The starting design is a 63-residue minibinder that rests its first two helices against a mostly helical surface of a bacterial OsmC-like protein. All structures and changes in binding described here are computed predictions, not experimental observations.

Target sequence: MTRITAKLDSGMAVEITNGRHHWSADEPLAFGGTDTGPSPYELLLGSLAACTCVTLSWYCQHKKLPLHSITTSYEFARVHADDCKDCDSADKGFIEKIKSDIHIEGDFDDAQKKRLAQIVGRCPVHKTLARGVELVDNTSFVKP

Starting binder: GVNMTEEEKELAEDQIDMMIFVLKNLDPERAEAMSKSYIEDFENEEIKEMMYEVLEELKKEKQ

Backbone model:
């Protein structure tokens, strides 16, 4: 089971763990943070990037394809619903998109390139973000 | 017995590989849910039925 816990004692710096690994989030100085870690949305983009890289690497090992390296970049963008031909949304305002540039280095033939490009969109995190998830919150309050 | 276009054959191969991947790398409940999502990318119901049989065989290999 995937489980993450997080703790904030003060400010905007957040310590995060899965019980085996430790990392952090924060905000830039301009936004009232201390810039000691990535922002929450940067962690979201990072999880997608990592999933894409791991999926491609696994696929190439599985198919014995000559992968050398993968370099990616991801960004959030806003587009108007009227300008988004690939969006399947009833929303008539602005839509948030994640845009990616994914560079796969290796000596691939054209069929292999086509398959790798298709695999990019199939990583589990990509599919989870595209479908959305139900969010269920349980809130409690304790005295210091 | 299922007649498949070349595009459907390529998609089936990719989705089987993704099911293998998630069964190895996700906890069982999430791996099954994600596998079903890969299967539902097909429009053809006969292909979906075949892919669900493949999923059950892959799950047996993990036991």
């Amino acid at each position: 089971m995937t489980r993450i816990t997080a703790k904030l004692d003060s400010g905007m710096a957040v310590e995060i763990t899965n019980g085996r690994h430790h990392w952090s989030a924060d905000e830039p100085l301009a936004f009232g943070g201390t810039d000691t870690g990535p922002s929450p949305y940067e962690l979201l983009l990072g999880s997608l990037a990592a999933c894409t890289c791991v999926t491609l690497s696994w696929y190439c090992q599985h198919k014995k394809l000559p992968l050398h390296s993968i370099t990616t970049s991801y960004e959030f963008a806003r587009v108007h619903a009227d300008d988004c031909k690939d969006c399947d949304s009833a929303d008539k305002g602005f839509i948030e998109k994640i845009k990616s540039d994914i560079h796969i280095e290796g000596d691939f033939d054209d069929a292999q390139k086509k398959r790798l490009a298709q695999i990019v969109g199939r990583c589990p995190v990509h599919k989870t973000l595209a479908r959305g998830v139900e969010l269920v919150d349980n809130t409690s309050f304790v005295k210091p | 017995g299922v007649n498949m276009t070349e595009e459907e054959k390529e998609l089936a191969e990719d989705q089987i590989d993704m099911m293998i991947f998630v069964l190895k790398n996700l906890d069982p409940e999430r791996a099954e849910a994600m596998s079903k999502s890969y299967i539902e990318d097909f429009e053809n119901e006969e292909i979906k039925e075949m892919m669900y049989e493949v999923l059950e065989e892959l799950k047996k290999e993990k036991q």

On the binder's first helix, M18, I20, F21 and V22 cover a patch formed by target V54, T55, W58, R122 and P124. Binder E10, E13, D14 and D17 pair with target K114, R115, R122 and K63. From the second helix, M34, S37, Y38 and D41 meet the target between R122 and R131. This design is the first running best, and each variant makes its swaps in the running best of the moment.

Swapping S to D at position 37 leaves the modelled interaction about the same. This second-helix serine lies against target K127 and hydrogen-bonds to R131. Aspartate forms a salt bridge with R131 but leaves K127, which may be an even trade.

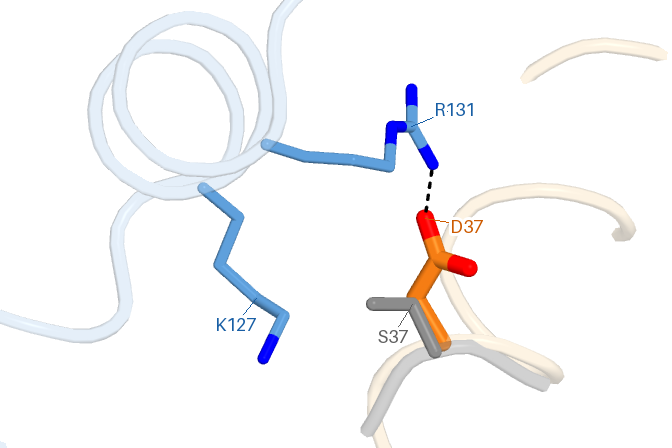
S to D at position 37 beside target K127 and R131, with the old side chain gray, the new one orange and target residues blue. Only one of the repeated predictions is pictured each time, with dashes for its possible hydrogen bonds; the text goes by what most predictions agree on, which may be fewer bonds.

A variant combines D to E at position 14, F to L at 21, K to Y at 24 and M to F at 34, and the modelled interaction gets far weaker. No reliable bound arrangement emerges. Binder D14 had paired with target R115 and R122, and F21 had spanned target V54, T55, W58 and P124. Disturbing either could be costly, but the swaps cannot be separated.

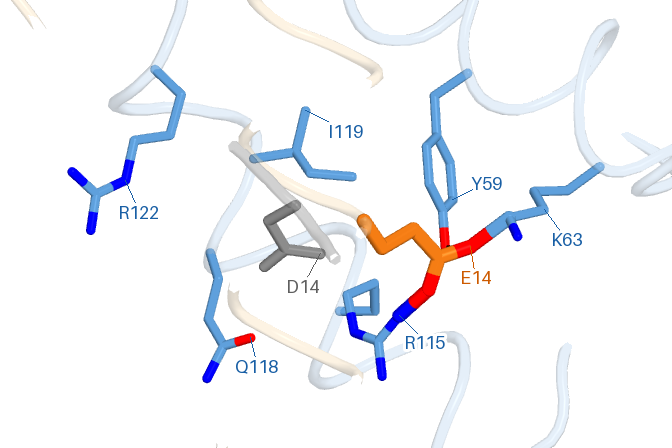
D to E at position 14, near target Y59, R115, I119 and R122.

With D to E at position 14, F to M at 21, R to E at 30 and Y to F at 38, the predicted interaction is much weaker, and the binder's placement is uncertain. Besides altering positions 14 and 21 again, this removes the hydroxyl that lets binder Y38 hydrogen-bond to the backbone of target R122. Any of these might contribute.

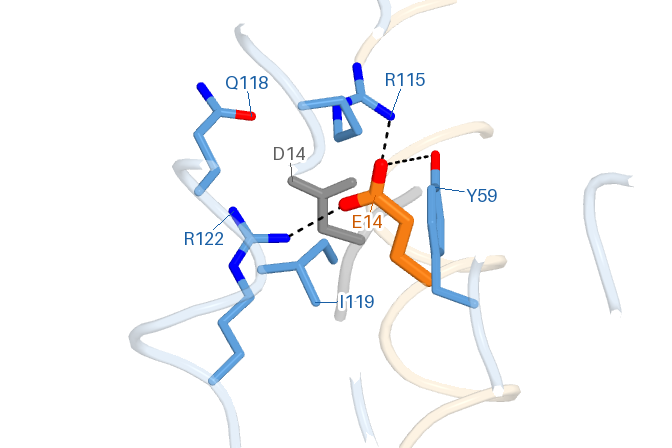
D to E at position 14, with target Y59, R115, Q118, I119 and R122.

Q to N at position 15 makes no real difference to the modelled interaction. Both amides hydrogen-bond from the first helix to target R122, so the shorter reach appears sufficient.

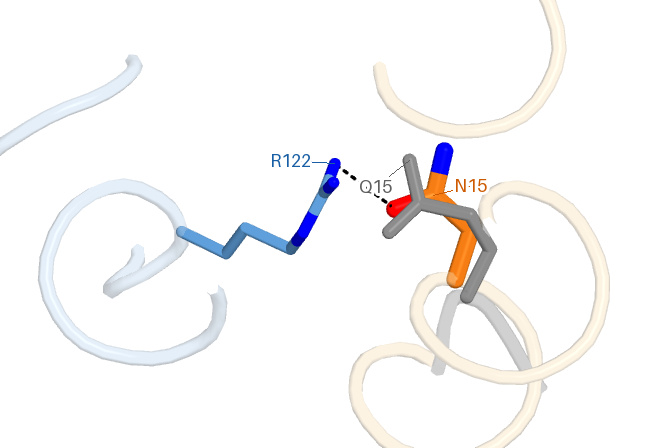
Q to N at position 15, beside target R122.

Together, D to V at position 17, D to W at 27 and R to S at 30 weaken the modelled interaction greatly, leaving no dependable structure of the complex. Binder D27 and R30 had only grazed the target, whereas D17 lay against target Y59, hydrogen-bonded to H62 and paired with K63. That makes position 17 the likeliest cause.

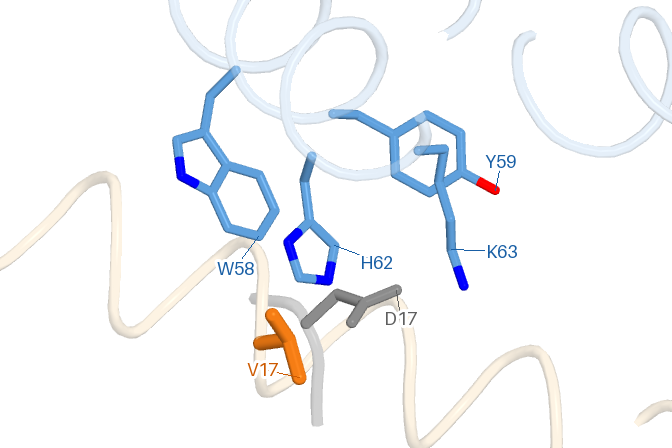
D to V at position 17, among target W58, Y59, H62 and K63.

After E to I at position 10, the modelled interaction holds level. The salt bridge from this first-helix site to target K114 disappears, and isoleucine only brushes target R115. The bridge seems dispensable.

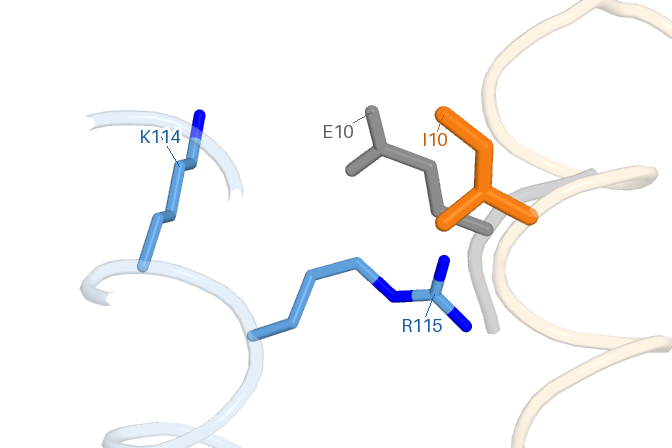
E to I at position 10, near target K114 and R115.

D to I at position 17, alone, makes the modelled interaction far weaker, and the binder cannot be placed with confidence. Isoleucine's side chain can neither hydrogen-bond to target H62 nor pair with K63, and its branched shape may also fit poorly here.

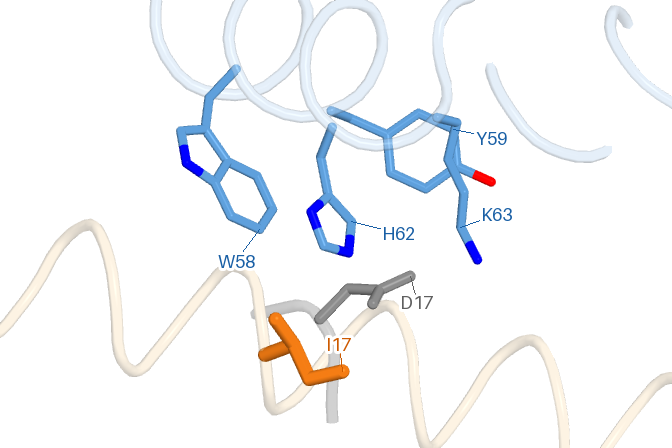
D to I at position 17, facing target W58, Y59, H62 and K63.

Combining L to E at position 11, D to I at 14, M to L at 18 and M to V at 34 leaves the predicted interaction roughly unchanged. Binder I14 still touches target R115 and R122, without the salt bridges, while E11 forms a new one to R122. Binder L18 exchanges target T55 for I119, V34 keeps only target P124, and Q15 loses its hydrogen bond. Gains and losses may cancel, so an acid at 14 is evidently not essential in this setting.

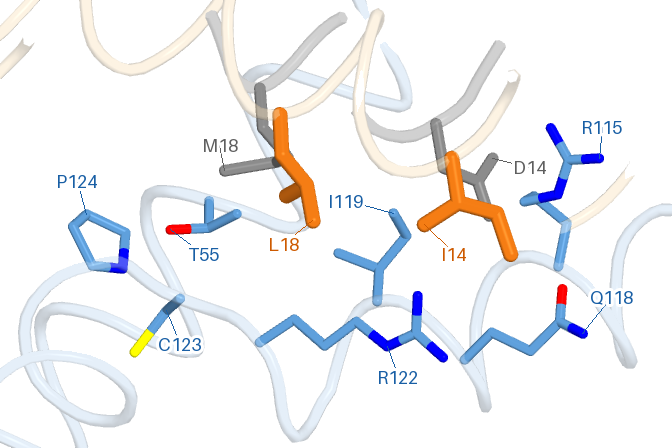
D to I at position 14 and M to L at 18, with target T55, R115, Q118, I119 and R122.

With N to F at position 25, L to Y at 26 and R to Q at 30, the modelled interaction gets stronger, and this variant becomes the running best. Binder N25 had no lasting contact, but F25 rests on target W58. In the binder's loop, Y26 settles onto target P124, which leucine only skimmed, and D27 gains a hydrogen bond to the backbone of target M1. Binder Q30 hardly reaches the target, and M34 slips off target K127. The new rings plausibly extend the nonpolar interface, though neither is tested alone.

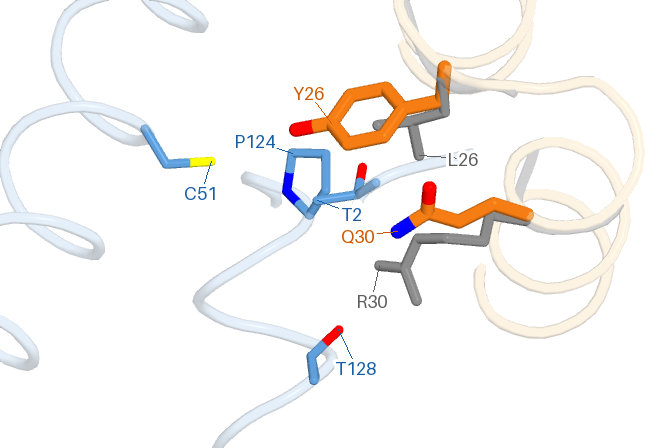
L to Y at position 26 and R to Q at 30, near target T2, C51, P124 and T128.

D to Q at position 17, D to L at 27 and D to E at 41 give a much weaker modelled interaction, with no trustworthy placement. The aspartates had engaged target H62 and K63, the M1 backbone, and K127, respectively. Glutamine stays polar but lacks the charge to pair with K63, one possible cause among several.

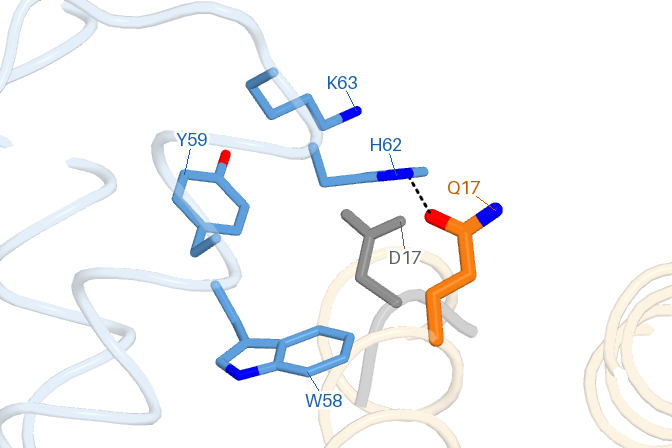
D to Q at position 17, with target W58, Y59, H62 and K63.

The swap K to L at position 36 has little effect on the predicted interaction. Neither side chain makes steady contact from this second-helix site. Elsewhere, binder E10, E13 and D17 lose some contact with target R115, K63 and H62, at no evident cost.

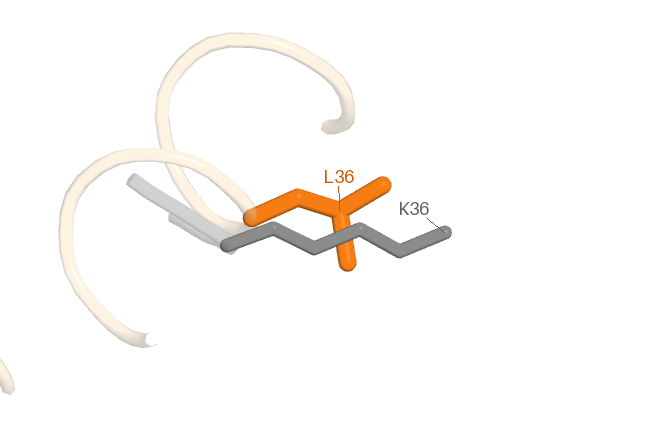
K to L at position 36, with no target residue near enough to draw.

V to L at position 22 makes the modelled interaction weaker. Both residues sit on target P124, but farther along the first helix, binder D14 loses its salt bridge to target R122. The larger leucine may nudge the helix out of a close fit.

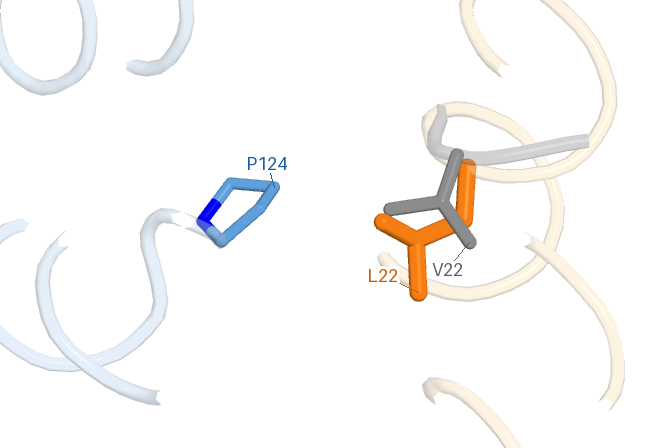
V to L at position 22, against target P124.

For D to F at position 17, Y to F at 26 and Y to R at 38, the predicted interaction weakens sharply, and the new contacts cannot be read reliably. The variant removes both the acid facing target H62 and K63 and the ring lying on target R122 and K127. Arginine at 38 might also be repelled by those last two.

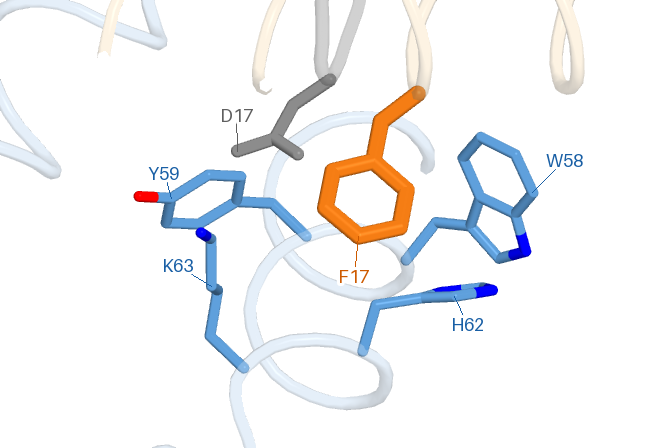
D to F at position 17, near target W58, Y59, H62 and K63.

Q to N at position 15, now on the updated running best, leaves the modelled interaction steady. The hydrogen bond to target R122 again survives, and the swap is not kept.

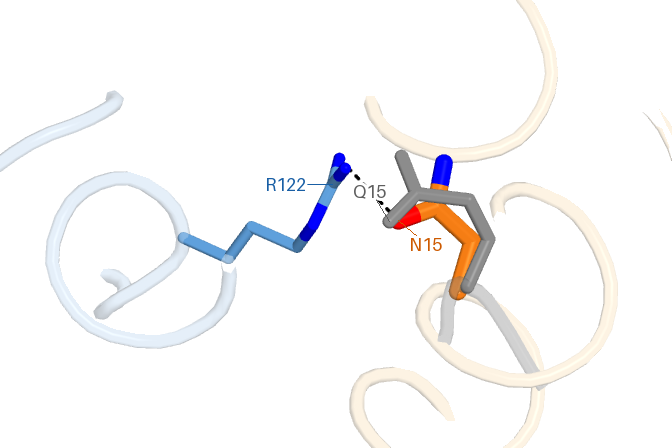
Q to N at position 15, with target R122.

With D to Y at position 17, the modelled interaction gets weaker. Tyrosine lies across target Y59, H62 and K63, but the hydrogen bond and salt bridge are gone. Its broad ring seems to compensate only partly for those polar links.

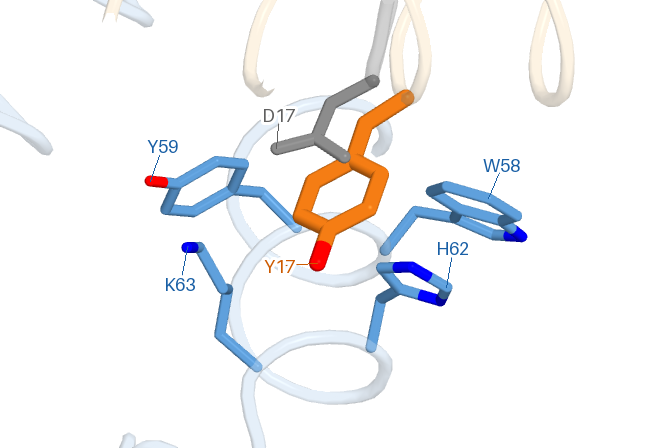
D to Y at position 17, beside target W58, Y59, H62 and K63.

A variant carrying L to M at position 11, K to Q at 24 and M to A at 34 is predicted to bind about as well as the running best. Binder Q24 gains a hydrogen bond to target W58, A34 nearly loses target P124, and position 11 stays peripheral. Binder D14 gains a hydrogen bond to target Y59, while Q15 takes over its packing against target R122. These shifts apparently balance.

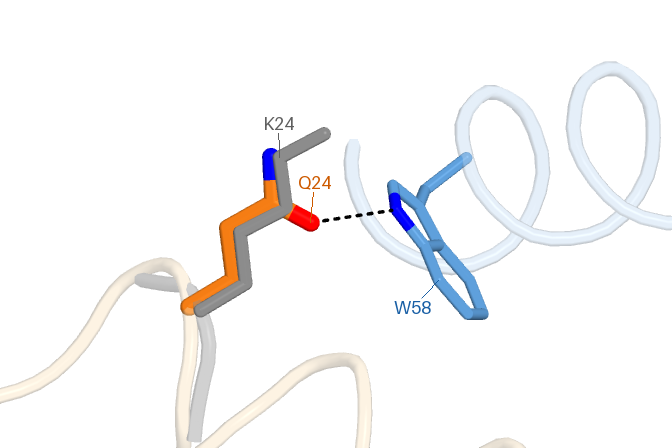
K to Q at position 24, next to target W58.

L to K at position 11, Q to N at 15, M to V at 34 and S to D at 37 strengthen the modelled interaction, and all pass into the running best. Binder V34 reaches target K127 as well as P124. Where serine only grazed K127, D37 lies against it and forms a salt bridge with target R131. Positions 11 and 15 keep their roles, binder D14 shifts its packing from target R122 to Y59, and D27 adds a hydrogen bond to target T2. A better-seated second helix is a reasonable explanation. The swaps at 15 and 37 were each neutral alone, so any benefit from them probably depends on context.

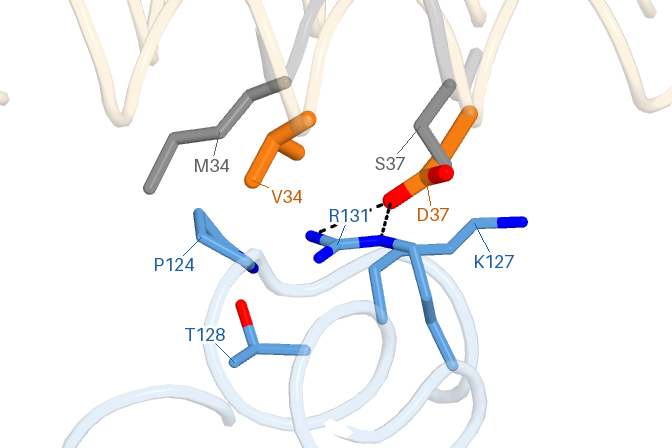
M to V at position 34 and S to D at 37, with target P124, K127, T128 and R131.

When N to W at position 15, M to N at 18 and D to E at 37 come together, the modelled interaction gets far weaker, and no convincing bound position remains. Binder M18 had nestled against target T55 and R122, where a short polar amide may fit poorly. Tryptophan could also crowd R122, and glutamate could misalign the bridge to target R131.

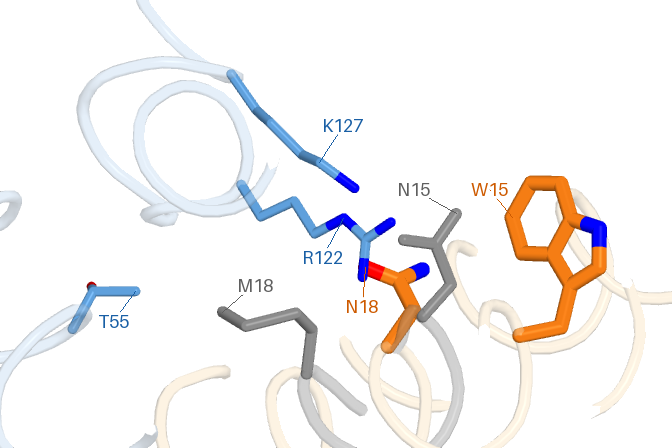
M to N at position 18 and N to W at 15, near target T55, R122 and K127.

E to I at position 10 makes the modelled interaction stronger and is kept. Both side chains lie against target R115, so the contacts do not explain the gain. The same swap was neutral in the starting design, where it cost a salt bridge to target K114. That bridge is already absent here, which may leave less to lose.

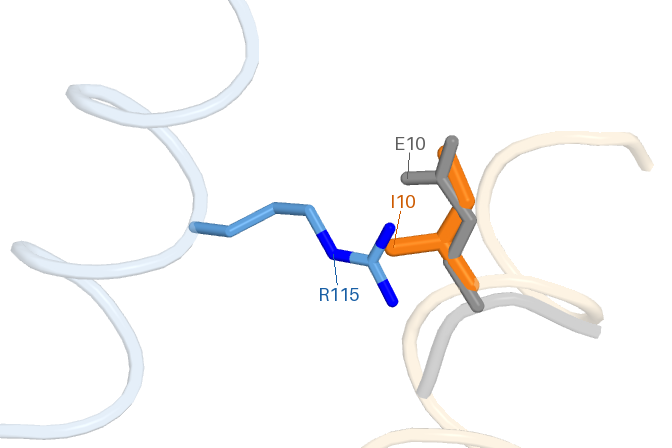
E to I at position 10, beside target R115.

This variant is the overall best, differing from the start by I10, K11, N15, F25, Y26, Q30, V34 and D37. Its modelled interaction is far stronger than the starting design's, and its interface is predicted with moderate confidence.

Final binder: GVNMTEEEKIKAEDNIDMMIFVLKFYDPEQAEAVSKDYIEDFENEEIKEMMYEVLEELKKEKQ

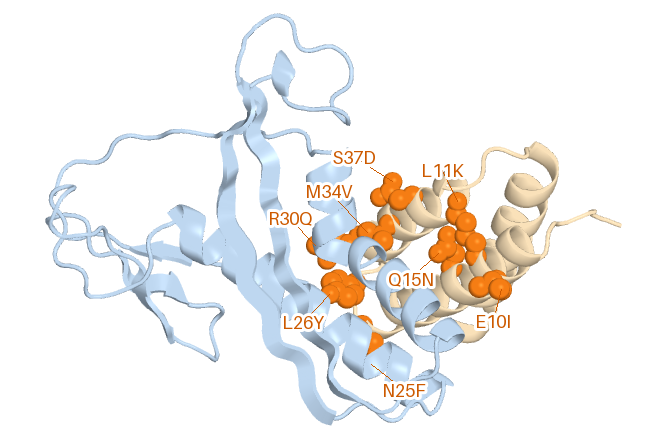
The whole final complex, with the target pale blue, the binder pale orange and side chains that differ from the start as orange spheres.

The predictions favor a nonpolar center bordered by acids that meet the target's lysines and arginines. In the center, binder M18, I20, F21 and V22 cover target T55, W58, I119 and P124, and aromatic rings at 25 and 26, introduced together, extend that cover. At the border, the clearest preference is for aspartate at 17, facing target H62 and K63. Binder E13 and D14 pair with target R115, D37 with target R131 and D41 with target K127, while D27 hydrogen-bonds to the start of the target chain. An amide at 15 and tyrosine at 38 engage target R122, and isoleucine at 10 and valine at 34 suit the final context.

The predictions argue against a nonpolar or aromatic residue at 17 and against enlarging V22 to leucine. They also suggest caution in replacing binder F21 or Y38 or making position 18 polar, although those swaps appear only alongside others.